Biochemist: The target is a DUF4404 family protein from a Verrucomicrobiota bacterium: MRLSFIRELRQTMIQETIKQIESRIENSESLPPERRNELLGLLAKLQSETRELAKTHNDQAQSIVGFTQIATHEATRSQRDARLVKLASQGLRQSVEEFEASHPKLAQIVNTISTTLSNSGI

The starting binder is a nanobody, numbered sequentially along its chain: QVQLVETGGGLVQAGGSLRLSCATSGFISRNDLVGWYRQAPGKERELVASIFGETIRIYADSVKGRFTISRDNAKNTISLEMNSLKPDDTAVYYCNIDRLGGDSRTNWGQGTQVTVSS

Backbone model:
Amino acid sequence: MRLSFIRELRQTMIQETIKQIESRIENSESLPPERRNELLGLLAKLQSETRELAKTHNDQAQSIVGFTQIATHEATRSQRDARLVKLASQGLRQSVEEFEASHPKLAQIVNTISTTLSNSGI
Amino acid sequence: QVQLVETGGGLVQAGGSLRLSCATSGFISRNDLVGWYRQAPGKERELVASIFGETIRIYADSVKGRFTISRDNAKNTISLEMNSLKPDDTAVYYCNIDRLGGDSRTNWGQGTQVTVSS
Repeated sequence: MRLSFIRELRQTMIQETIKQIESRIENSESLPPERRNELLGLLAKLQSETRELAKTHNDQAQSIVGFTQIATHEATRSQRDARLVKLASQGLRQSVEEFEASHPKLAQIVNTISTTLSNSGI
Repeated sequence: QVQLVETGGGLVQAGGSLRLSCATSGFISRNDLVGWYRQAPGKERELVASIFGETIRIYADSVKGRFTISRDNAKNTISLEMNSLKPDDTAVYYCNIDRLGGDSRTNWGQGTQVTVSS
């Protein structure tokens, strides 16, 4: 089995998940334009950092983007539940905790996304 | 719309265990967020546990370490294993399937009653 095929599969799965998150944010009527633009910028950085992480920690990279998807979904509902947004955001922060020392940029990006999502829903 | 049938509730002493099951009429996809919610009298319905895909699980703080959510895709079922039950866990428990392209949680079953006596 070729290493380039495995790497392409991993990158495609992460890219597809992040594109789904971006589409949800772009189509959200509940997000102010400034907050939408901030989140899209953070997601571009997340894509780059999780692509690199997936080379050595694929399961954890998939988990980080999966929690981001859940947190985004809960934060962009027209009638959001702040308790669910908080729980999903906590899961997202926890998913990156083991990488705070080794991947501080990734951890900072994830924590900023988590905070932004927690503050965005009305 | 997917039909949801909850089973496994009952009366149990504090410290006891129950296993809830949710049978669904349709297939559960990887893009479905599936979960268990509960509602006690006079309270709002609250999340207990949810599962996304194979490995991503979210639990309410009040049930972490005591409850375990799982899914069996071959049987189209979602389960909630409840251990170390407390009187505060008394509620009607509902399952729900939430597609991550959607907006509202509107498809609920009849629920199953869990009563934990002291």

Structural biologist: Every structure and binding outcome here comes from computation, not from measurement.

Biochemist: Binder Tyr59, in CDR2, only grazes target Leu87. What does Tyr59 to Leu do to the interaction?

Structural biologist: It is predicted to tighten it, so this variant becomes the parent, the design that further substitutions build on. Leucine grazes the same residue, leaving the gain unexplained.

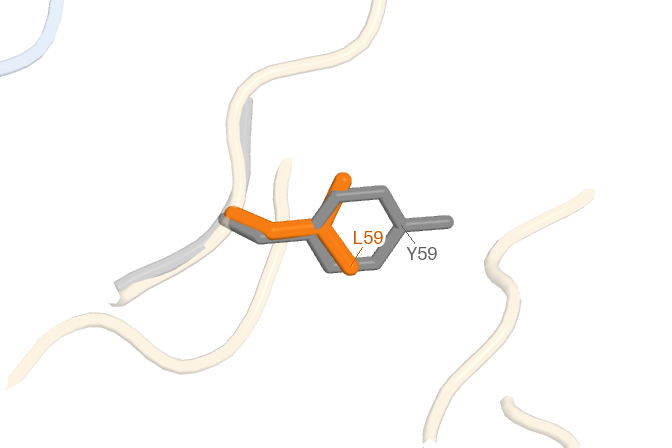
Tyr59 to Leu, with no target residue near enough to draw; close-ups show old side chains gray, new ones orange and target residues blue. Throughout, dashed lines are the polar contacts of just the one model drawn; the text counts only contacts that most of the models share.

Biochemist: Binder Ile58 rests against target Ile70, Leu87 and Ala88, while Arg105 in CDR3 forms a salt bridge with target Glu74, beside Arg77. How do Ile58 to Leu and Arg105 to Gln affect binding?

Structural biologist: They severely impair predicted binding, and the parent stays. No reliable complex emerges. Either the reshaped hydrophobic side chain or the lost charge could be responsible.

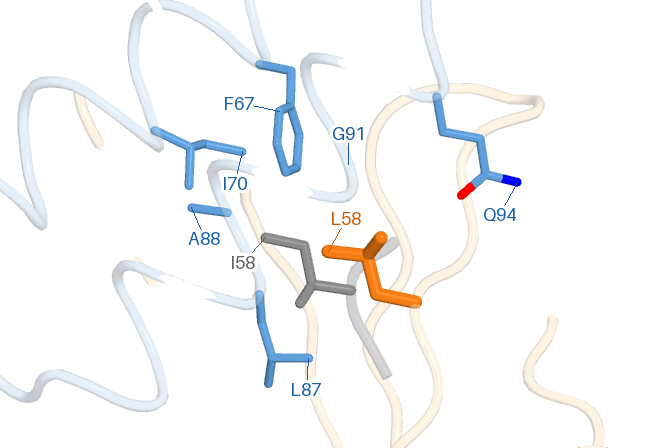
Ile58 to Leu, with target Phe67, Ile70, Leu87 and Ala88.

Biochemist: In CDR3, Leu100 lies against target Gln69 and His73, and Ser104 brushes target Arg77. Is weaker binding predicted with Leu100 to Ile and Ser104 to Leu?

Structural biologist: Yes, it is predicted to be far weaker, with no dependable pose. Branching nearer the backbone at 100, or greasy bulk at 104, may disturb the loop.

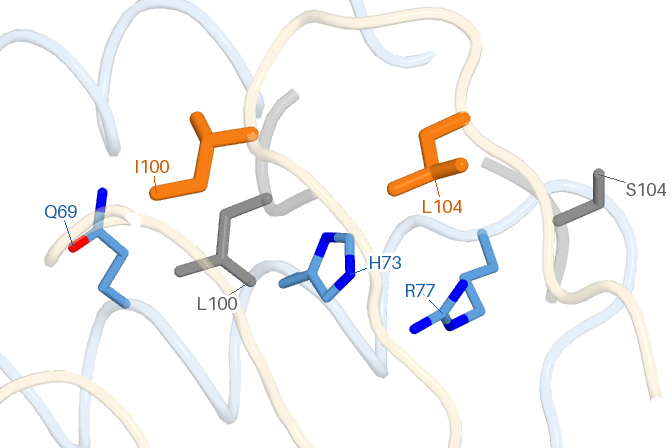
Leu100 to Ile and Ser104 to Leu, overlaid on the parent's pose, with target Gln69, His73 and Arg77.

Biochemist: Binder Ile56 covers target Ser63, Gly66 and Phe67. Binder Asp103 pairs with target Arg24 and hydrogen-bonds to Arg77 and Ser78. What do Ile56 to Gln and Asp103 to Leu do?

Structural biologist: They greatly loosen the modelled interaction, leaving its geometry uncertain. Both plausibly mismatch their surroundings: an amide on a largely nonpolar patch, and a hydrocarbon among polar partners.

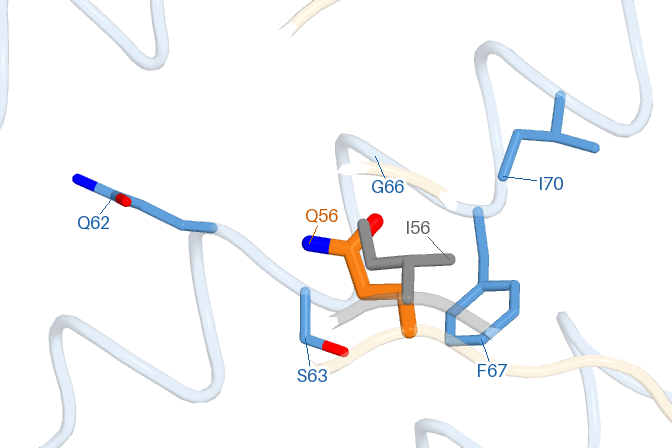
Ile56 to Gln, with target Ser63, Gly66 and Phe67.

Biochemist: The backbone of binder Gly102 hydrogen-bonds to target Arg24, which Asp103 also holds. How does binding respond to Gly102 to Pro with Asp103 to Gly?

Structural biologist: Predicted binding is impaired, and the pose shifts. Pro102 meets target Gln20, Gly103 has no lasting contact, and binder Arg105 loses target Glu74. New contacts, including binder Glu46 with target Arg83, apparently cannot make up for releasing the loop's polar anchors.

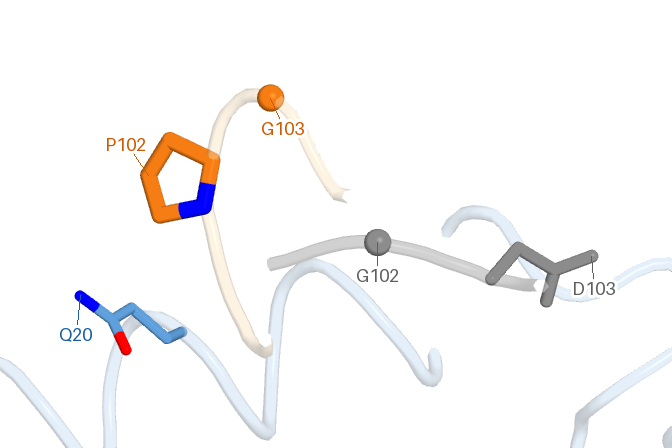
Gly102 to Pro and Asp103 to Gly, the parent overlaid on the new pose, with target Gln20.

Biochemist: In CDR2, Gly53 has no stable contact, and Leu59 skims target Leu87. Is the variant with Gly53 to Arg and Leu59 to Ile predicted to bind less well than the parent?

Structural biologist: No, better binding is expected, and this is the new parent. Arg53 hydrogen-bonds to target Thr17 and Gln69, while Ile59 still only skims Leu87. Arginine's reach is a plausible explanation, though the substitutions arrive together.

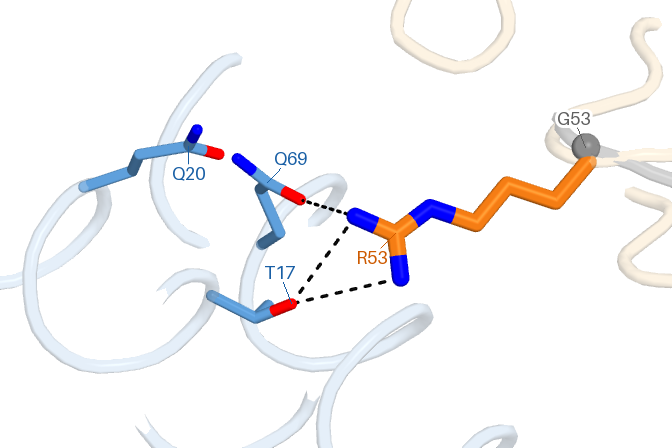
Gly53 to Arg, with target Thr17, Gln20 and Gln69.

Biochemist: Binder Asp98 hydrogen-bonds to target His73 and pairs with Arg77, close to Glu74, the partner of binder Arg105. What do Asp98 to Asn and Arg105 to Glu do to the interaction?

Structural biologist: They loosen it sharply in the prediction, and the binder sits differently. Asn98 just reaches target Glu74 and Leu84, and Glu105 holds nothing steadily. Neutralizing one charge and reversing the other probably undoes the match to target Arg77 and Glu74.

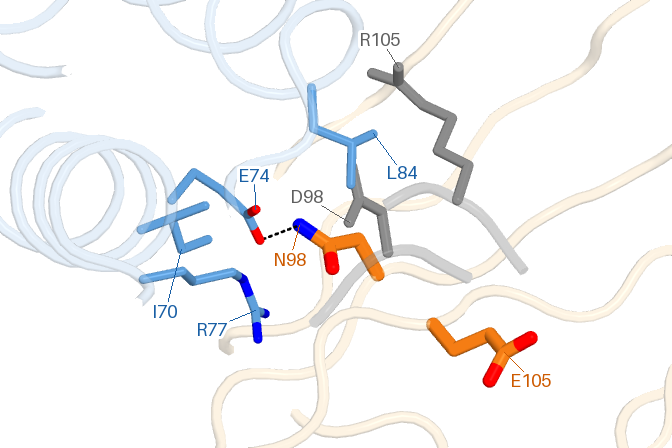
Asp98 to Asn and Arg105 to Glu, the parent overlaid on the new pose, with target Glu74, Arg77 and Leu84.

Biochemist: Binder Arg53 bonds to target Thr17 and Gln69. What does Arg53 to Met alone do to binding?

Structural biologist: It impairs predicted binding. Methionine merely brushes Thr17, and both hydrogen bonds go, although binder Ile58 picks up target Phe67. This suggests that length is not enough and that arginine's polar tip matters.

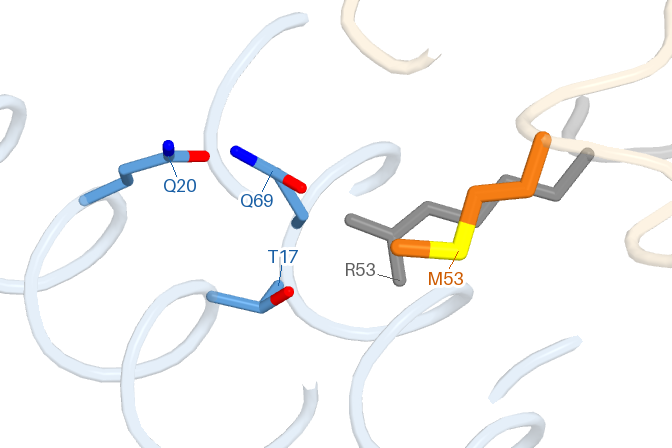
Arg53 to Met, with target Thr17, Gln20 and Gln69.

Biochemist: Asn31 in CDR1 grazes target Gln20, and Phe52 in CDR2 sits on target Gly66, Gln69 and Ile70. Is weaker binding expected from Asn31 to Ser with Phe52 to Tyr?

Structural biologist: Yes, computed binding is much weaker, and the binder cannot be placed reliably. The ring's snug site may not accommodate a hydroxyl, but Ser31 could also contribute.

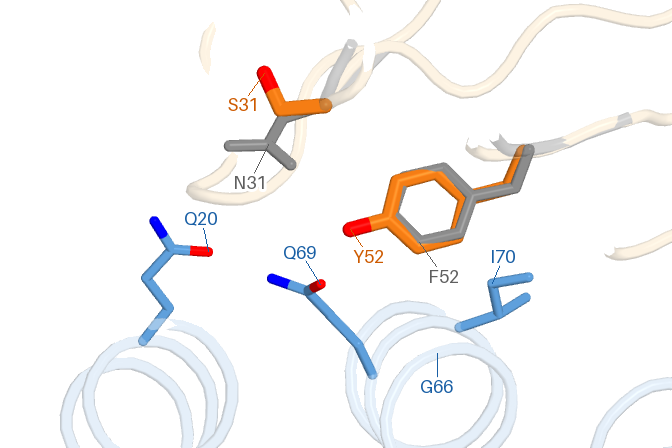
Asn31 to Ser and Phe52 to Tyr, overlaid on the parent's pose, with target Gln20, Gly66, Gln69 and Ile70.

Biochemist: Binder Arg53 still links target Thr17 and Gln69, and Ile59 lightly touches target Leu87. What happens with Arg53 to Ile and Ile59 to Gly?

Structural biologist: The computed interaction loosens greatly, without a credible pose. Isoleucine cannot supply arginine's hydrogen bonds, and glycine may make the strand too flexible.

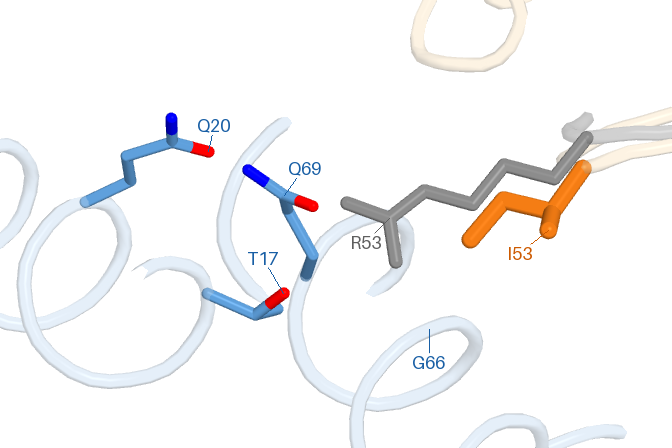
Arg53 to Ile, overlaid on the parent's pose, with target Thr17 and Gln69.

Biochemist: Binder Ile56 lies over target Ser63, Gly66 and Phe67, which binder Arg57 also brushes. How do Ile56 to Phe and Arg57 to Trp affect binding?

Structural biologist: Predicted binding suffers badly, and no placement is trustworthy. Two adjacent aromatics may be too bulky where CDR2 approaches the helix.

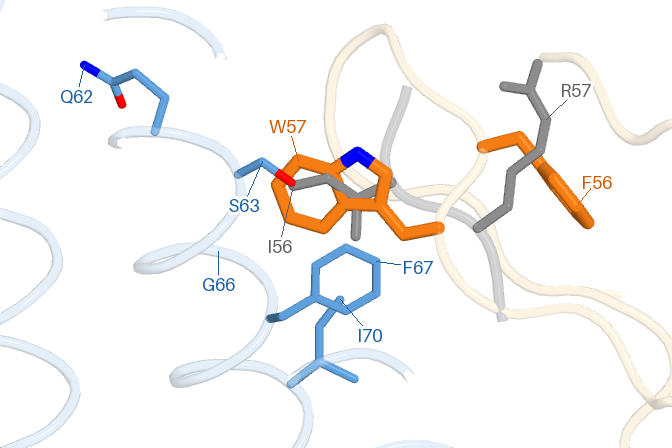
Ile56 to Phe and Arg57 to Trp, with target Ser63, Gly66 and Phe67.

Biochemist: Binder Asp32 makes no steady contact, while Leu100 leans on target Gln69 and His73. Is the variant with Asp32 to Phe and Leu100 to Phe predicted to bind less well?

Structural biologist: Yes, far weaker binding is expected, with the pose unresolved. A rigid ring may fit poorly at 100, or replacing Asp32 may unsettle CDR1.

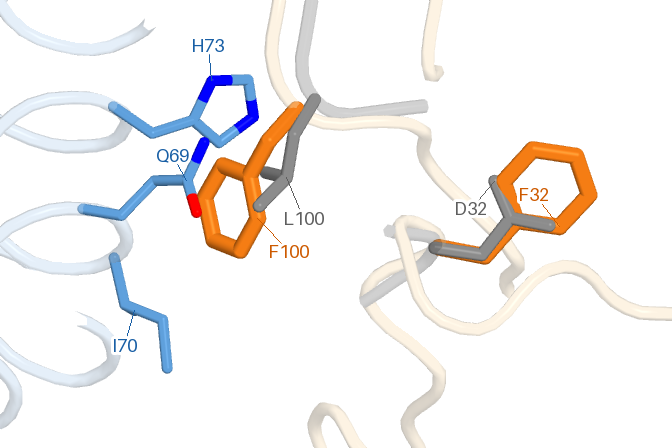
Asp32 to Phe and Leu100 to Phe, overlaid on the parent's pose, with target Gln69, Ile70 and His73.

Biochemist: Take binder Arg53, bonded to target Thr17 and Gln69, and Ile56, over target Gly66 and Phe67. What do Arg53 to Thr and Ile56 to Trp do?

Structural biologist: They loosen the predicted interaction drastically, and no convincing complex forms. Threonine is probably too short to span arginine's partners, and tryptophan may crowd the helix.

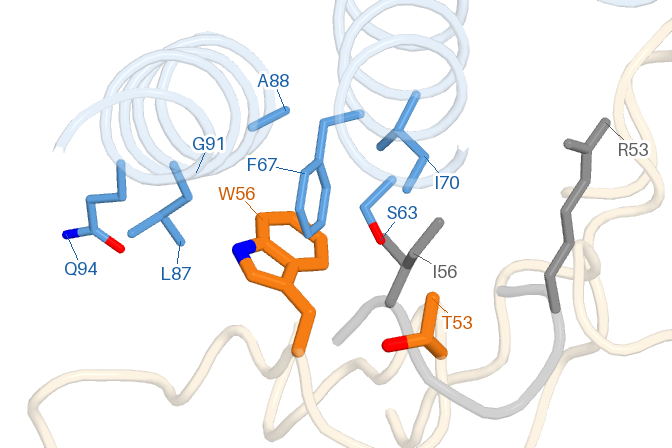
Arg53 to Thr and Ile56 to Trp, with target Ser63, Phe67 and Ile70.

Biochemist: Leu33 in CDR1 contacts target Ile70. What does Leu33 to Phe do to binding?

Structural biologist: It leaves predicted binding essentially unchanged, so the parent stays. The ring reaches both Ile70 and His73 on the target, and binder Ile56 and Ile58 gain packing. However, binder Asp98 and Leu100 stop packing against His73, so gains and losses may cancel.

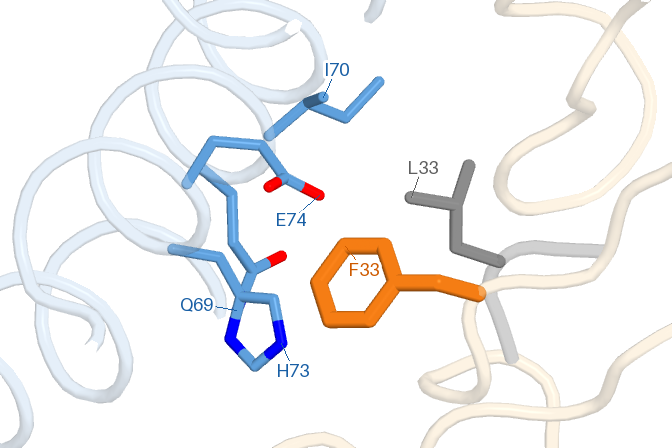
Leu33 to Phe, with target Ile70 and His73.

Biochemist: Binder Leu100 touches target Gln69 and His73, and the Gly102 backbone bonds to target Arg24. Would the variant with Leu100 to Met and Gly102 to Ser be expected to bind less well?

Structural biologist: No, better binding is predicted, and it becomes the parent. Met100 adds target Ile70 to its contacts, Ser102 keeps the backbone bond, and binder Gly101 gains backbone bonds to target Arg24 and His73. Binder Ile58 also gains target Phe67, while Asp98 packs less against His73. Flexible methionine may let the loop settle closer, but serine could share the credit.

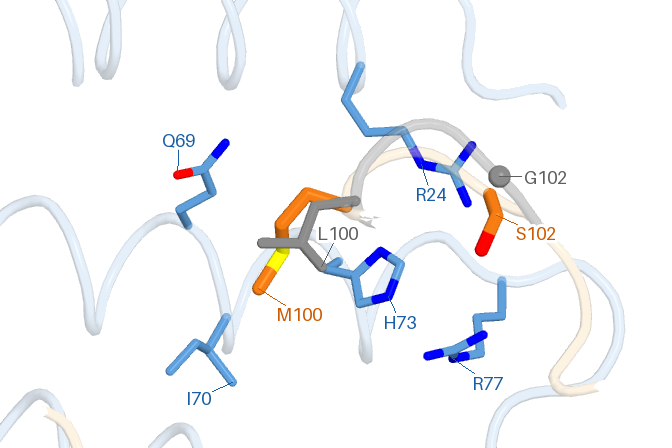
Leu100 to Met and Gly102 to Ser, with target Arg24, Gln69, Ile70 and His73.

Biochemist: Binder Phe52 covers target Gly66, Gln69 and Ile70, and Arg99 grazes target His73. What do Phe52 to Gly and Arg99 to Gly do to the interaction?

Structural biologist: They are predicted to loosen it greatly, with no reliable docking. Removing the ring probably leaves a hole, and both glycines may make their loops floppier.

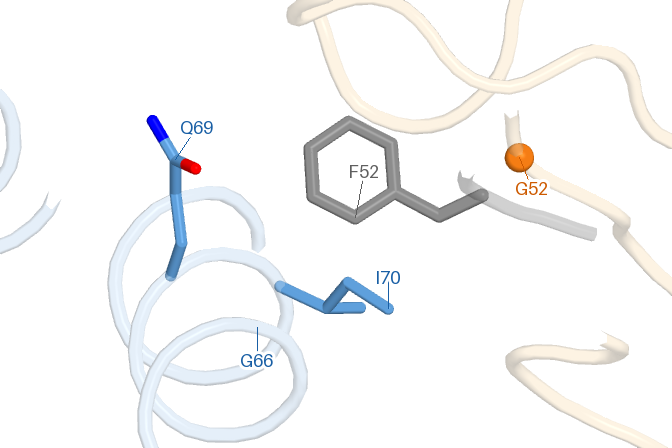
Phe52 to Gly, overlaid on the parent's pose, with target Gly66, Gln69 and Ile70.

Biochemist: Binder Met100 spans target Gln69, Ile70 and His73, and Asp103 holds target Arg24, Arg77 and Ser78. How do Met100 to Asn and Asp103 to Lys affect binding?

Structural biologist: They strongly impair modelled binding. Asn100 only skims His73, and Lys103 keeps just a backbone bond with Ser78. Binder Asp98 and Gly101 lose their bonds to His73, and Ser102 its bond to Arg24. Lost packing and a positive charge near target arginines probably both hurt.

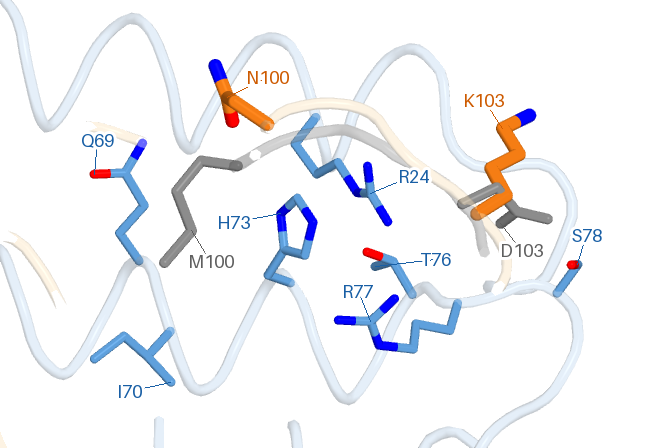
Met100 to Asn and Asp103 to Lys, with target Arg24, His73, Arg77 and Ser78.

Biochemist: Binder Arg30 brushes target Met13, and Asp98 engages target His73 and Arg77. Is weaker binding predicted for Arg30 to Phe with Asp98 to Gln?

Structural biologist: Yes, modelled binding is far weaker, and the pose is uncertain. Neutral glutamine cannot keep the salt bridge, a likely cost, though Phe30 may add to it.

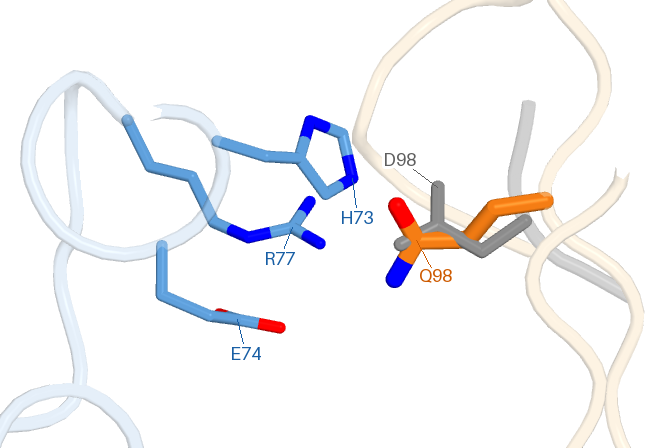
Asp98 to Gln, overlaid on the parent's pose, with target His73, Glu74 and Arg77.

Biochemist: Binder Ile56 rests on target Ser63, Gly66 and Phe67, and the Ser102 backbone bonds to target Arg24. What do Ile56 to Thr and Ser102 to Ala do?

Structural biologist: They greatly loosen the predicted interaction. Thr56 contacts target Gly66, Phe67 and Ile70, while Ala102 only grazes target Arg24, His73 and Arg77. Binder Thr55 gains a backbone bond to target Ser63, but Arg53 loses target Gln69. Small shifts in both loops may be costing hydrogen bonds.

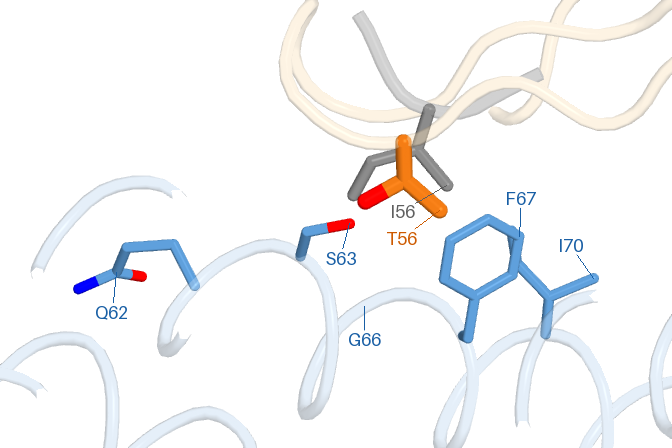
Ile56 to Thr, with target Gly66, Phe67 and Ile70.

Biochemist: Which design comes out best overall?

Structural biologist: The one carrying Arg53, Ile59, Met100 and Ser102, which has a confidently modelled interface and is predicted to bind far better than the start: QVQLVETGGGLVQAGGSLRLSCATSGFISRNDLVGWYRQAPGKERELVASIFRETIRIIADSVKGRFTISRDNAKNTISLEMNSLKPDDTAVYYCNIDRMGSDSRTNWGQGTQVTVSS

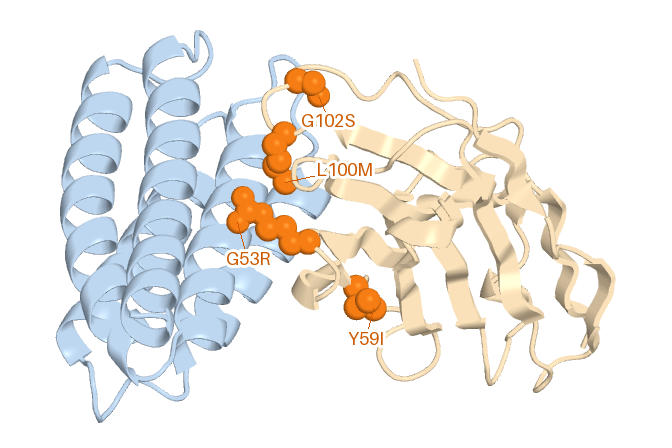
The final complex, with the target pale blue, the binder pale orange and side chains that differ from the start as orange spheres.

Biochemist: So what does this target want from a binder?

Structural biologist: The predictions favor closely fitted hydrophobic side chains over the target's Gly66, Phe67, Ile70, Leu87 and Ala88: binder Phe52, Ile56 and Ile58, with Met100 reaching across Ile70 and His73. Binder position 33 accepts leucine or phenylalanine. In the framework, Leu47 covers target Leu84 and Glu44 pairs with target Arg83, though neither is varied.

Around that core they favor matched polar groups: Arg53 for target Thr17 and Gln69, Asp98 for target His73 and Arg77, Asp103 for target Arg24 and Ser78, and Arg105 for target Glu74. The binder's backbone at 101 and 102 should stay within bonding reach of target Arg24.

They disfavor removing or reversing those charges, reshaping the side chains at 52, 56 and 58, and putting a rigid or short polar residue at 100. Most of these warnings rest on paired substitutions, so individual blame is uncertain; the preference for arginine over methionine at 53 has the most direct support.